Antibody recognition of a phage SWIM-type domain

The target was a SWIM-type domain-containing protein from an unclassified tailed phage of the class Caudoviricetes.

Target sequence: MFYTIKKNSENSDYKISSFNDYETHPNNTYELKVRGRAVYCNCPASRHACRHVQMYWRTKEQSLLDKPNLIDFTNNSEMIVKPIKAFIVE

The binder was an antibody Fv, numbered here sequentially along each chain.

Starting design: VH: QVQLVQSGSELKKPGASVKVSCKASGYTFTDHLMNWVRQAPGQGLEWMGWIDPETGETTYAQGFTGRFVFSLDTSVSTAYLQISSLKAEDTAVYYCARLDEEKYGYTYDLIGFAVWGQGTTVTVSS VL: DIQMTQSPSTLSASVGDRVTITCRASQSINIYLAWYQQKPGKAPKLLIYKASNLQSGVPSRFSGSGSGTEFTLTISSLQPDDFATYYCQQYVGFLMTFGQGTKLEIK

In silico complex, binder last:
Amino acid sequence: MFYTIKKNSENSDYKISSFNDYETHPNNTYELKVRGRAVYCNCPASRHACRHVQMYWRTKEQSLLDKPNLIDFTNNSEMIVKPIKAFIVE
Amino acid sequence: QVQLVQSGSELKKPGASVKVSCKASGYTFTDHLMNWVRQAPGQGLEWMGWIDPETGETTYAQGFTGRFVFSLDTSVSTAYLQISSLKAEDTAVYYCARLDEEKYGYTYDLIGFAVWGQGTTVTVSS
Amino acid sequence: DIQMTQSPSTLSASVGDRVTITCRASQSINIYLAWYQQKPGKAPKLLIYKASNLQSGVPSRFSGSGSGTEFTLTISSLQPDDFATYYCQQYVGFLMTFGQGTKLEIK
């Protein structure tokens, strides 16, 4: 399972989408709201510090929030964020 | 230290305008949302909304989407609340309050309003 | 909008009493609830954040509990300085709602 983050075209919020391997349609898509230096995710965890918020910060840290990106996060391993050629979500 | 200092009390007539200032010091102004809170005499606290000093983006609570305008002057770390077409029911104390966060790993979690201005009394009477 | 309902609206108590104030949310707010104390003519003071975390400088007789939709503020042994109005506030997702307040009065 992998993730991607894309900025909404209409506001300063982001969406985070999860995918099964080799699939082009997301399993889940959640909203990330960025206000000041805090981030909120509307996923079922409903926390400002959930895994999706962690993925946002790691993607931002690598300067990939405004570029096509892929996020791989395996159990007990480090989160890997890498650039890709094109956004895989709209 | 971290401080929010508001402008002094205002006495106005119906139909006039008022602009309340909230000067921040002791922190990076653009790091935190600035909130406005109203308290009418003898009444509870009402959240009016916030402005993001990083982006200028605003959100207004329901009931505050008309005559109330938030603005900034980041060069002097100051937030403003402007109320136009004043009505008697606008008589209240107006507070600015900073949305505070705590570091939680490499992200930030919310604390609520740990830092408040001293309040500005606006009185609207004929 | 998330509605916040406090009970009771007024509470009479004596020094030394244990008091409990309740706050209910119209939908889940997880743990993103704060409690404030306000005395006449003063700005509110943060007591508790994230439902149960004691703010720095707040006496340990104050405690908070709850998650989801039901929350309580407890003062274990009421002191003269504690007679004030108390507000809960939800702040999940950067949208705020205050409860209507609970006035704690000397009996």
């Amino acid at each position: 399972m992998f993730y991607t983050i894309k900025k909404n075209s209409e506001n300063s919020d982001y969406k985070i989408s999860s995918f099964n391997d080799y699939e082009t349609h997301p399993n889940n898509t959640y909203e990330l709201k960025v206000r000041g230096r805090a981030v909120y995710c509307n996923c079922p965890a409903s926390r400002h510090a959930c895994r999706h918020v962690q993925m946002y910060w790691r993607t931002k840290e690598q300067s990939l929030l405004d570029k096509p990106n892929l996020i791989d996060f395996t159990n007990n391993s480090e989160m890997i964020v890498k650039p890709i050629k094109a956004f895989i979500v709209e | 230290q971290v401080q929010l200092v508001q402008s002094g009390s205002e006495l106005k007539k119906p139909g006039a305008s008022v602009k309340v200032s909230c000067k921040a010091s002791g922190y990076t102004f653009t790091d935190h949302l600035m909130n406005w809170v109203r308290q009418a005499p003898g009444q509870g606290l009402e959240w009016m909304g916030w402005i993001d000093p990083e982006t200028g983006e605003t959100t207004y609570a329901q009931g505050f989407t008309g005559r109330f305008v938030f603005s900034l002057d980041t060069s002097v770390s100051t937030a403003y609340l402007q109320i136009s077409s004043l009505k008697a029911e606008d008589t209240a104390v107006y507070y600015c309050a900073r949305l505070d966060e705590e570091k939680y790993g490499y992200t930030y979690d919310l604390i609520g309003f740990a830092v408040w201005g001293q309040g500005t009394t606006v009185t609207v009477s004929s | 909008d998330i509605q916040m309902t406090q009970s009771p609206s007024t509470l009479s108590a004596s020094v030394g009493d244990r008091v409990t104030i309740t706050c209910r949310a119209s939908q889940s707010i997880n743990i993103y609830l704060a409690w404030y104390q306000q005395k006449p003519g003063k700005a509110p003071k943060l007591l508790i954040y994230k439902a149960s975390n004691l703010q720095s400088g707040v006496p340990s007789r104050f405690s908070g509990s709850g998650s989801g939709t039901e929350f309580t503020l407890t003062i274990s042994s009421l002191q003269p300085d504690d007679f004030a109005t108390y507000y809960c506030q939800q702040y999940v997702g950067f949208l705020m709602t205050f409860g209507q307040g609970t006035k704690l009065e000397i009996k």

The site on the target comprised strand residues K7, K33, R35 and A38 to Y40, loop residues N11 to D13, G36, R37, R47, H48 and C50, and helical residues V53, Q54, W57 and K60. All structures and binding effects described here were model predictions, and experiments might show otherwise.

Each variant was built on the best design so far, the incumbent, and compared with it. Antibody residues are marked heavy-chain or light-chain, and unmarked residues belong to the target. The first incumbent, the starting design, could not be placed on the target with confidence.

When light-chain G93I/F94M was introduced into CDR-L3, the prediction was impaired binding. The pair replaced a flexible glycine with a branched residue and a ring with a pliable chain. Neither design had a reliable pose, so contacts could not explain the loss.

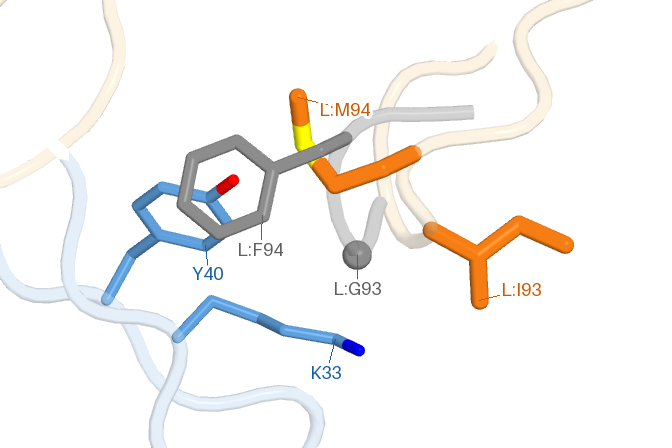
Light-chain G93I/F94M near target K33 and Y40, with the old binder laid onto the new pose; in the close-ups, old side chains are gray, new ones orange and target residues blue. These views use one predicted model apiece and draw its polar contacts as dashes; the description keeps to bonds found in a majority of the models.

With heavy-chain Y108L in CDR-H3, the binder was predicted to underperform the incumbent. Leucine kept hydrophobic bulk but gave up the ring and hydroxyl. The pose remained uncertain, and no lost contact could be identified.

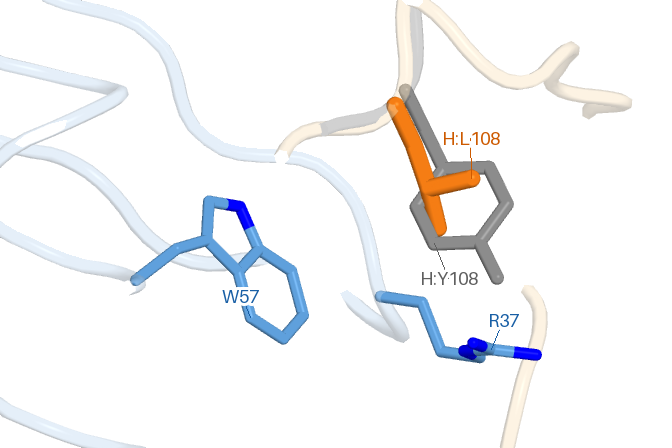
Heavy-chain Y108L, with target R37 and W57.

Heavy-chain Y108P gave a poorer predicted binder, again without a dependable pose. Proline restricts the backbone and lacks an amide hydrogen, but the loss with leucine as well suggested that the tyrosine itself was useful.

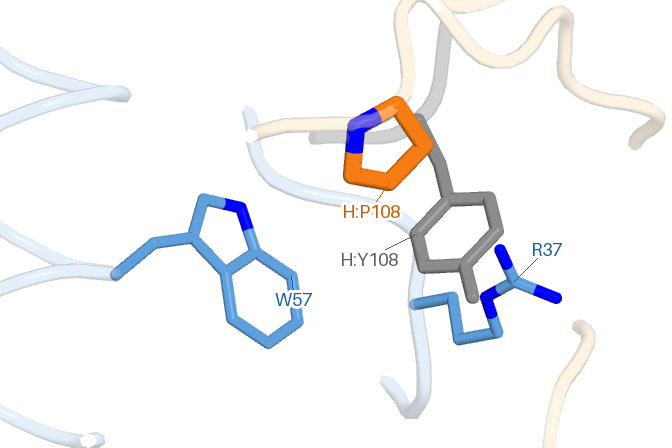
Heavy-chain Y108P, with target R37 and W57.

The heavy-chain D52S mutation in CDR-H2 was roughly neutral for predicted affinity. Removing this negative charge left the placement unresolved, and the starting design remained the incumbent.

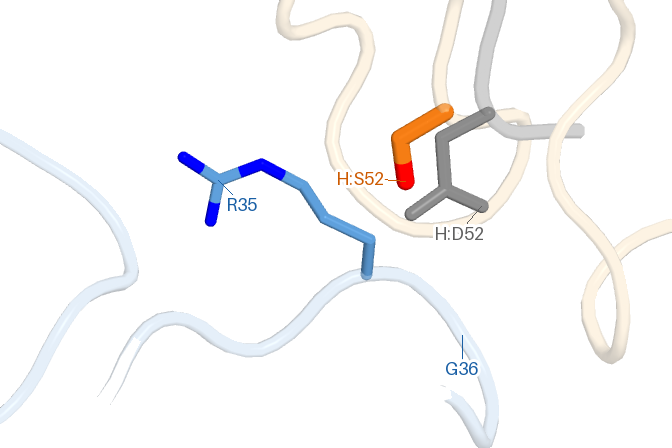
Heavy-chain D52S, with target R35 and G36.

For heavy-chain E101H with light-chain Y32F, the computed verdict was an impaired binder. CDR-H3 lost an acid and CDR-L1 a hydroxyl, but no trustworthy contacts were available and the two effects could not be separated.

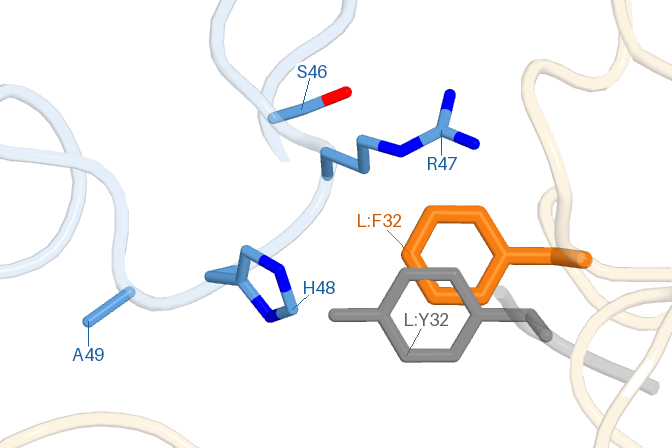
Light-chain Y32F, with target S46, R47, H48 and A49.

When heavy-chain Y106F/L110A was introduced, predicted binding improved, and this variant became the incumbent. A credible pose now emerged. Heavy-chain F106 lay against A49, V53, Q54 and W57, while the backbone of heavy-chain A110 hydrogen-bonded to Y40. A ring without a hydroxyl plausibly suited that largely nonpolar patch, and the smaller alanine may have let CDR-H3 approach more closely. Neither mutation was tested alone.

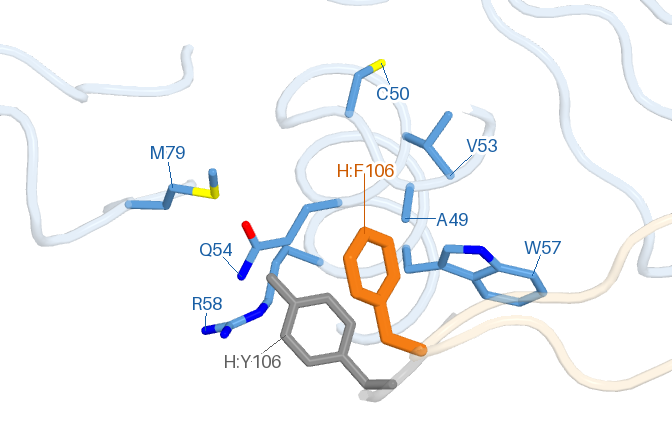
Heavy-chain Y106F, with target A49, V53, Q54 and W57 among the residues drawn.

With light-chain Y32D included, the binder was predicted to outbind the incumbent, and the mutation was kept. The tyrosine had rested on Y40 and H48 and hydrogen-bonded to the latter; the aspartate instead formed a salt bridge with R47. The pose shifted, adding hydrogen bonds from heavy-chain D31 and D52 to the backbone of R37 and G36, respectively. Heavy-chain E57 switched its salt bridge from K7 to R35, while heavy-chain L33 and L99 lost their packing on G36 and R35. Charge complementarity probably helped, although the repositioning may have contributed too.

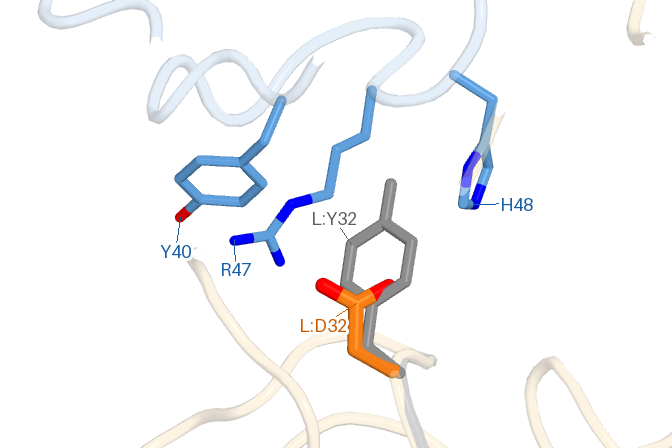
Light-chain Y32D, with target Y40, R47 and H48 and the old binder laid onto the new pose.

Light-chain N30D/F94Y gave a far worse predicted binder, with no reliable pose. In the incumbent, light-chain N30 touched R47, and light-chain F94 lay across K33, R35, A38 and Y40. The added hydroxyl may have crowded that surface, or the new acid may have repelled light-chain D32. Placing another acid near R47 was evidently no guarantee of a gain.

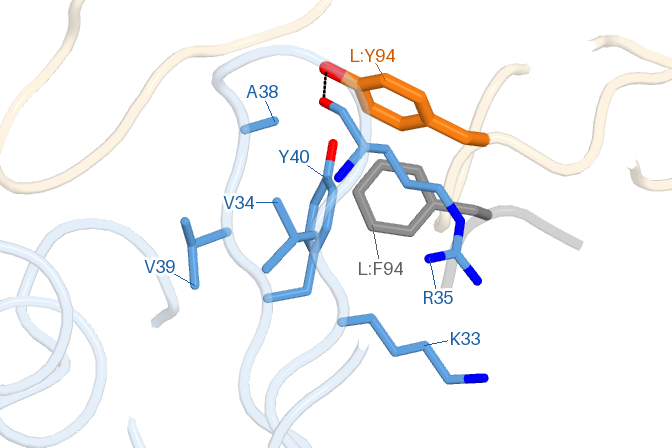
Light-chain F94Y, with target K33, R35, A38 and Y40 among the residues drawn.

The combination of heavy-chain D109E and light-chain F94L sharply reduced predicted affinity and left the placement uncertain. Heavy-chain D109 had hydrogen-bonded to H48, a geometry that the longer glutamate might not reproduce. The leucine also removed the ring from the strand surface, so either mutation could have been responsible.

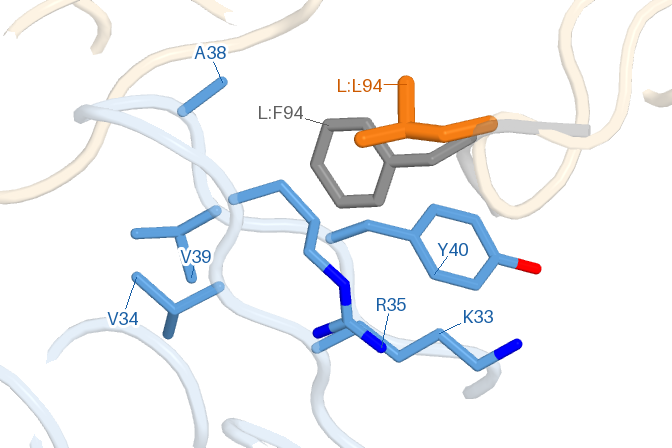
Light-chain F94L laid onto the earlier design's pose, with target K33, R35, A38 and Y40 among the residues drawn.

For heavy-chain E57Q with light-chain G93Q, the prediction was weaker binding. Heavy-chain residue 57 exchanged its salt bridge to R35 for packing on N11, and heavy-chain D52 lost its bond to G36. Light-chain G93 had only grazed K33 and Y40, whereas the glutamine hydrogen-bonded to both, and heavy-chain Y108 gained contact with W57. These additions apparently did not offset the losses, though neither mutation was isolated.

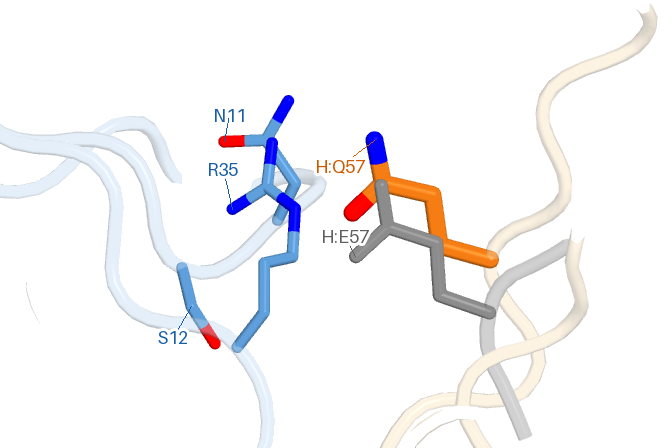
Heavy-chain E57Q, with target N11, S12 and R35.

When heavy-chain D31T/Y108I was introduced, predicted binding fell steeply and the pose became unreliable. Both original residues had packed on R37. Heavy-chain D31 also made a salt bridge and a backbone hydrogen bond with it, and heavy-chain Y108 paired backbones with V39. Removing both a charge and a ring from around one arginine was a plausible cause.

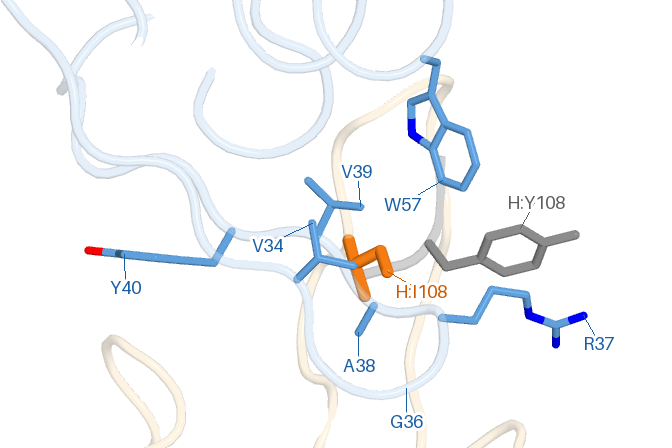
Heavy-chain Y108I laid onto the earlier design's pose, with target R37, V39 and W57 among the residues drawn.

With heavy-chain D31Y and light-chain F94Q, the binder was predicted to surpass the incumbent, and both mutations were carried forward. The tyrosine kept packing on R37 but lost the salt bridge and backbone bond. The glutamine left the strand surface for N11. As the pose shifted, heavy-chain W50 moved from R35 to S12, heavy-chain L33 regained G36, and heavy-chain E54 formed a salt bridge with K60. The links of heavy-chain D52 to G36 and heavy-chain E57 to R35 disappeared. Neither replaced side chain was therefore indispensable, and the gain may have come from the new overall fit.

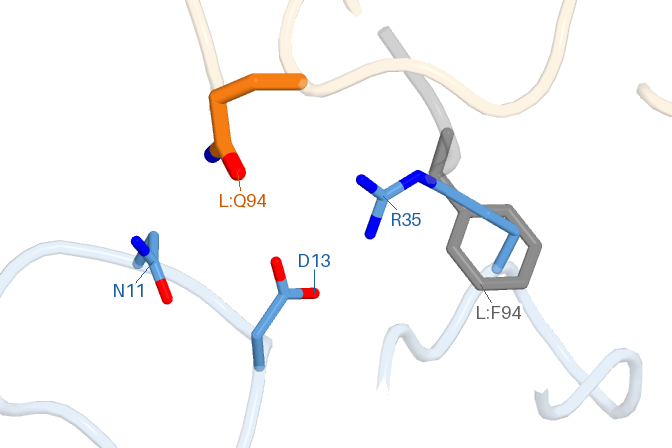
Light-chain F94Q, with target N11, D13 and R35 and the old binder laid onto the new pose.

Heavy-chain Y104I with light-chain V92A left predicted binding about the same, and the incumbent stayed. Isoleucine packed on H48 as tyrosine had. The alanine lost valine's contact with Y40, and its backbone hydrogen bond moved from R35 to K33. Heavy-chain F106, T107 and D109 gained contacts with A49, H48 and Y40, respectively, while heavy-chain L99 left R35. Gains and losses appeared to balance.

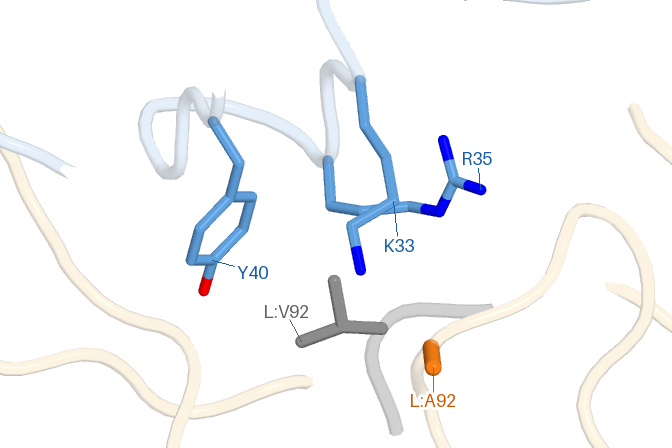
Light-chain V92A, with target K33, R35 and Y40.

The heavy-chain L99E mutation in CDR-H3 was strongly detrimental to predicted affinity, and no dependable pose remained. The leucine had packed against R35. Although glutamate can pair with arginine, this position probably needed nonpolar contact, and a partly buried charge would have been costly to desolvate.

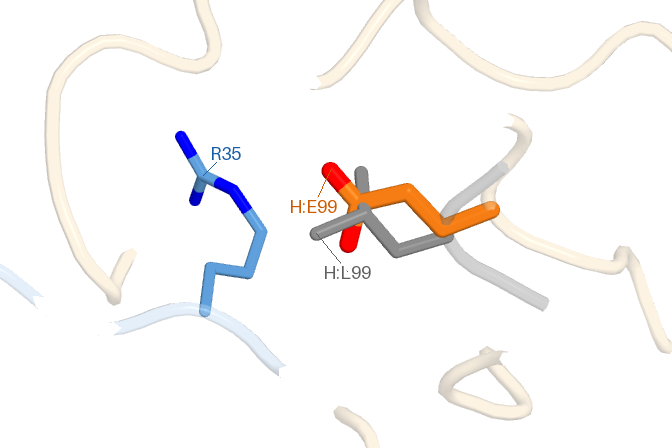
Heavy-chain L99E, with target R35.

For heavy-chain Y31D with light-chain D32Y, both reversions to starting residues, the computed verdict was a much poorer binder. Heavy-chain D31 recovered its salt bridge with R37, but light-chain residue 32 traded its R47 salt bridge for packing on Y40. Heavy-chain W50 and E57 left S12, and heavy-chain A110 lost its bond to Y40, although heavy-chain Y108 regained backbone pairing with V39. The result fitted the earlier benefit of light-chain Y32D, without excluding a contribution from the other reversion.

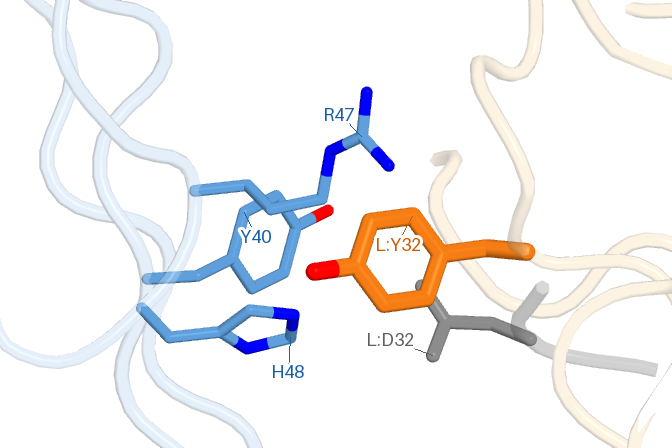
Light-chain D32Y, with target Y40, R47 and H48.

The best design overall carried heavy-chain D31Y/Y106F/L110A and light-chain Y32D/F94Q. It was predicted to bind far better than the starting design, with moderate confidence in its interface.

Final design: VH: QVQLVQSGSELKKPGASVKVSCKASGYTFTYHLMNWVRQAPGQGLEWMGWIDPETGETTYAQGFTGRFVFSLDTSVSTAYLQISSLKAEDTAVYYCARLDEEKYGFTYDAIGFAVWGQGTTVTVSS VL: DIQMTQSPSTLSASVGDRVTITCRASQSINIDLAWYQQKPGKAPKLLIYKASNLQSGVPSRFSGSGSGTEFTLTISSLQPDDFATYYCQQYVGQLMTFGQGTKLEIK

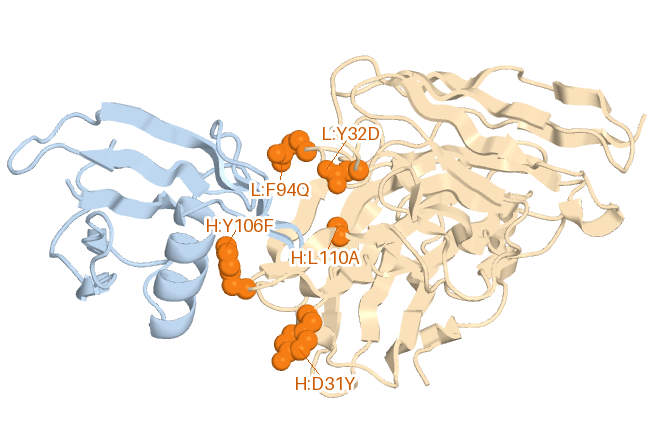
The whole final complex, with the target pale blue, the binder pale orange and side chains that differ from the start as orange spheres.

The predictions favored a binder that met this basic surface with well-placed acids. The clearest case was light-chain D32 opposite R47, while the final model also paired heavy-chain E54 with K60, heavy-chain E57 with K7 and heavy-chain E101 with R37. CDR-H3 carried much of the interface, with nonpolar heavy-chain L99 on R35, aromatic heavy-chain F106 on V53 and Q54, heavy-chain Y108 on R37 and W57, heavy-chain D109 bonded to H48, and small heavy-chain A110 at Y40. Heavy-chain Y31 on R37 and polar light-chain Q94 by N11 were favored as a pair.

The predictions argued against charging heavy-chain position 99, replacing heavy-chain Y108 with an aliphatic residue or proline, and restoring tyrosine at light-chain position 32. Larger residues at light-chain G93 were also disfavored, though only in combination with other mutations. Proximity to an arginine was not reason enough for an acid, since the arginines also served as packing surfaces.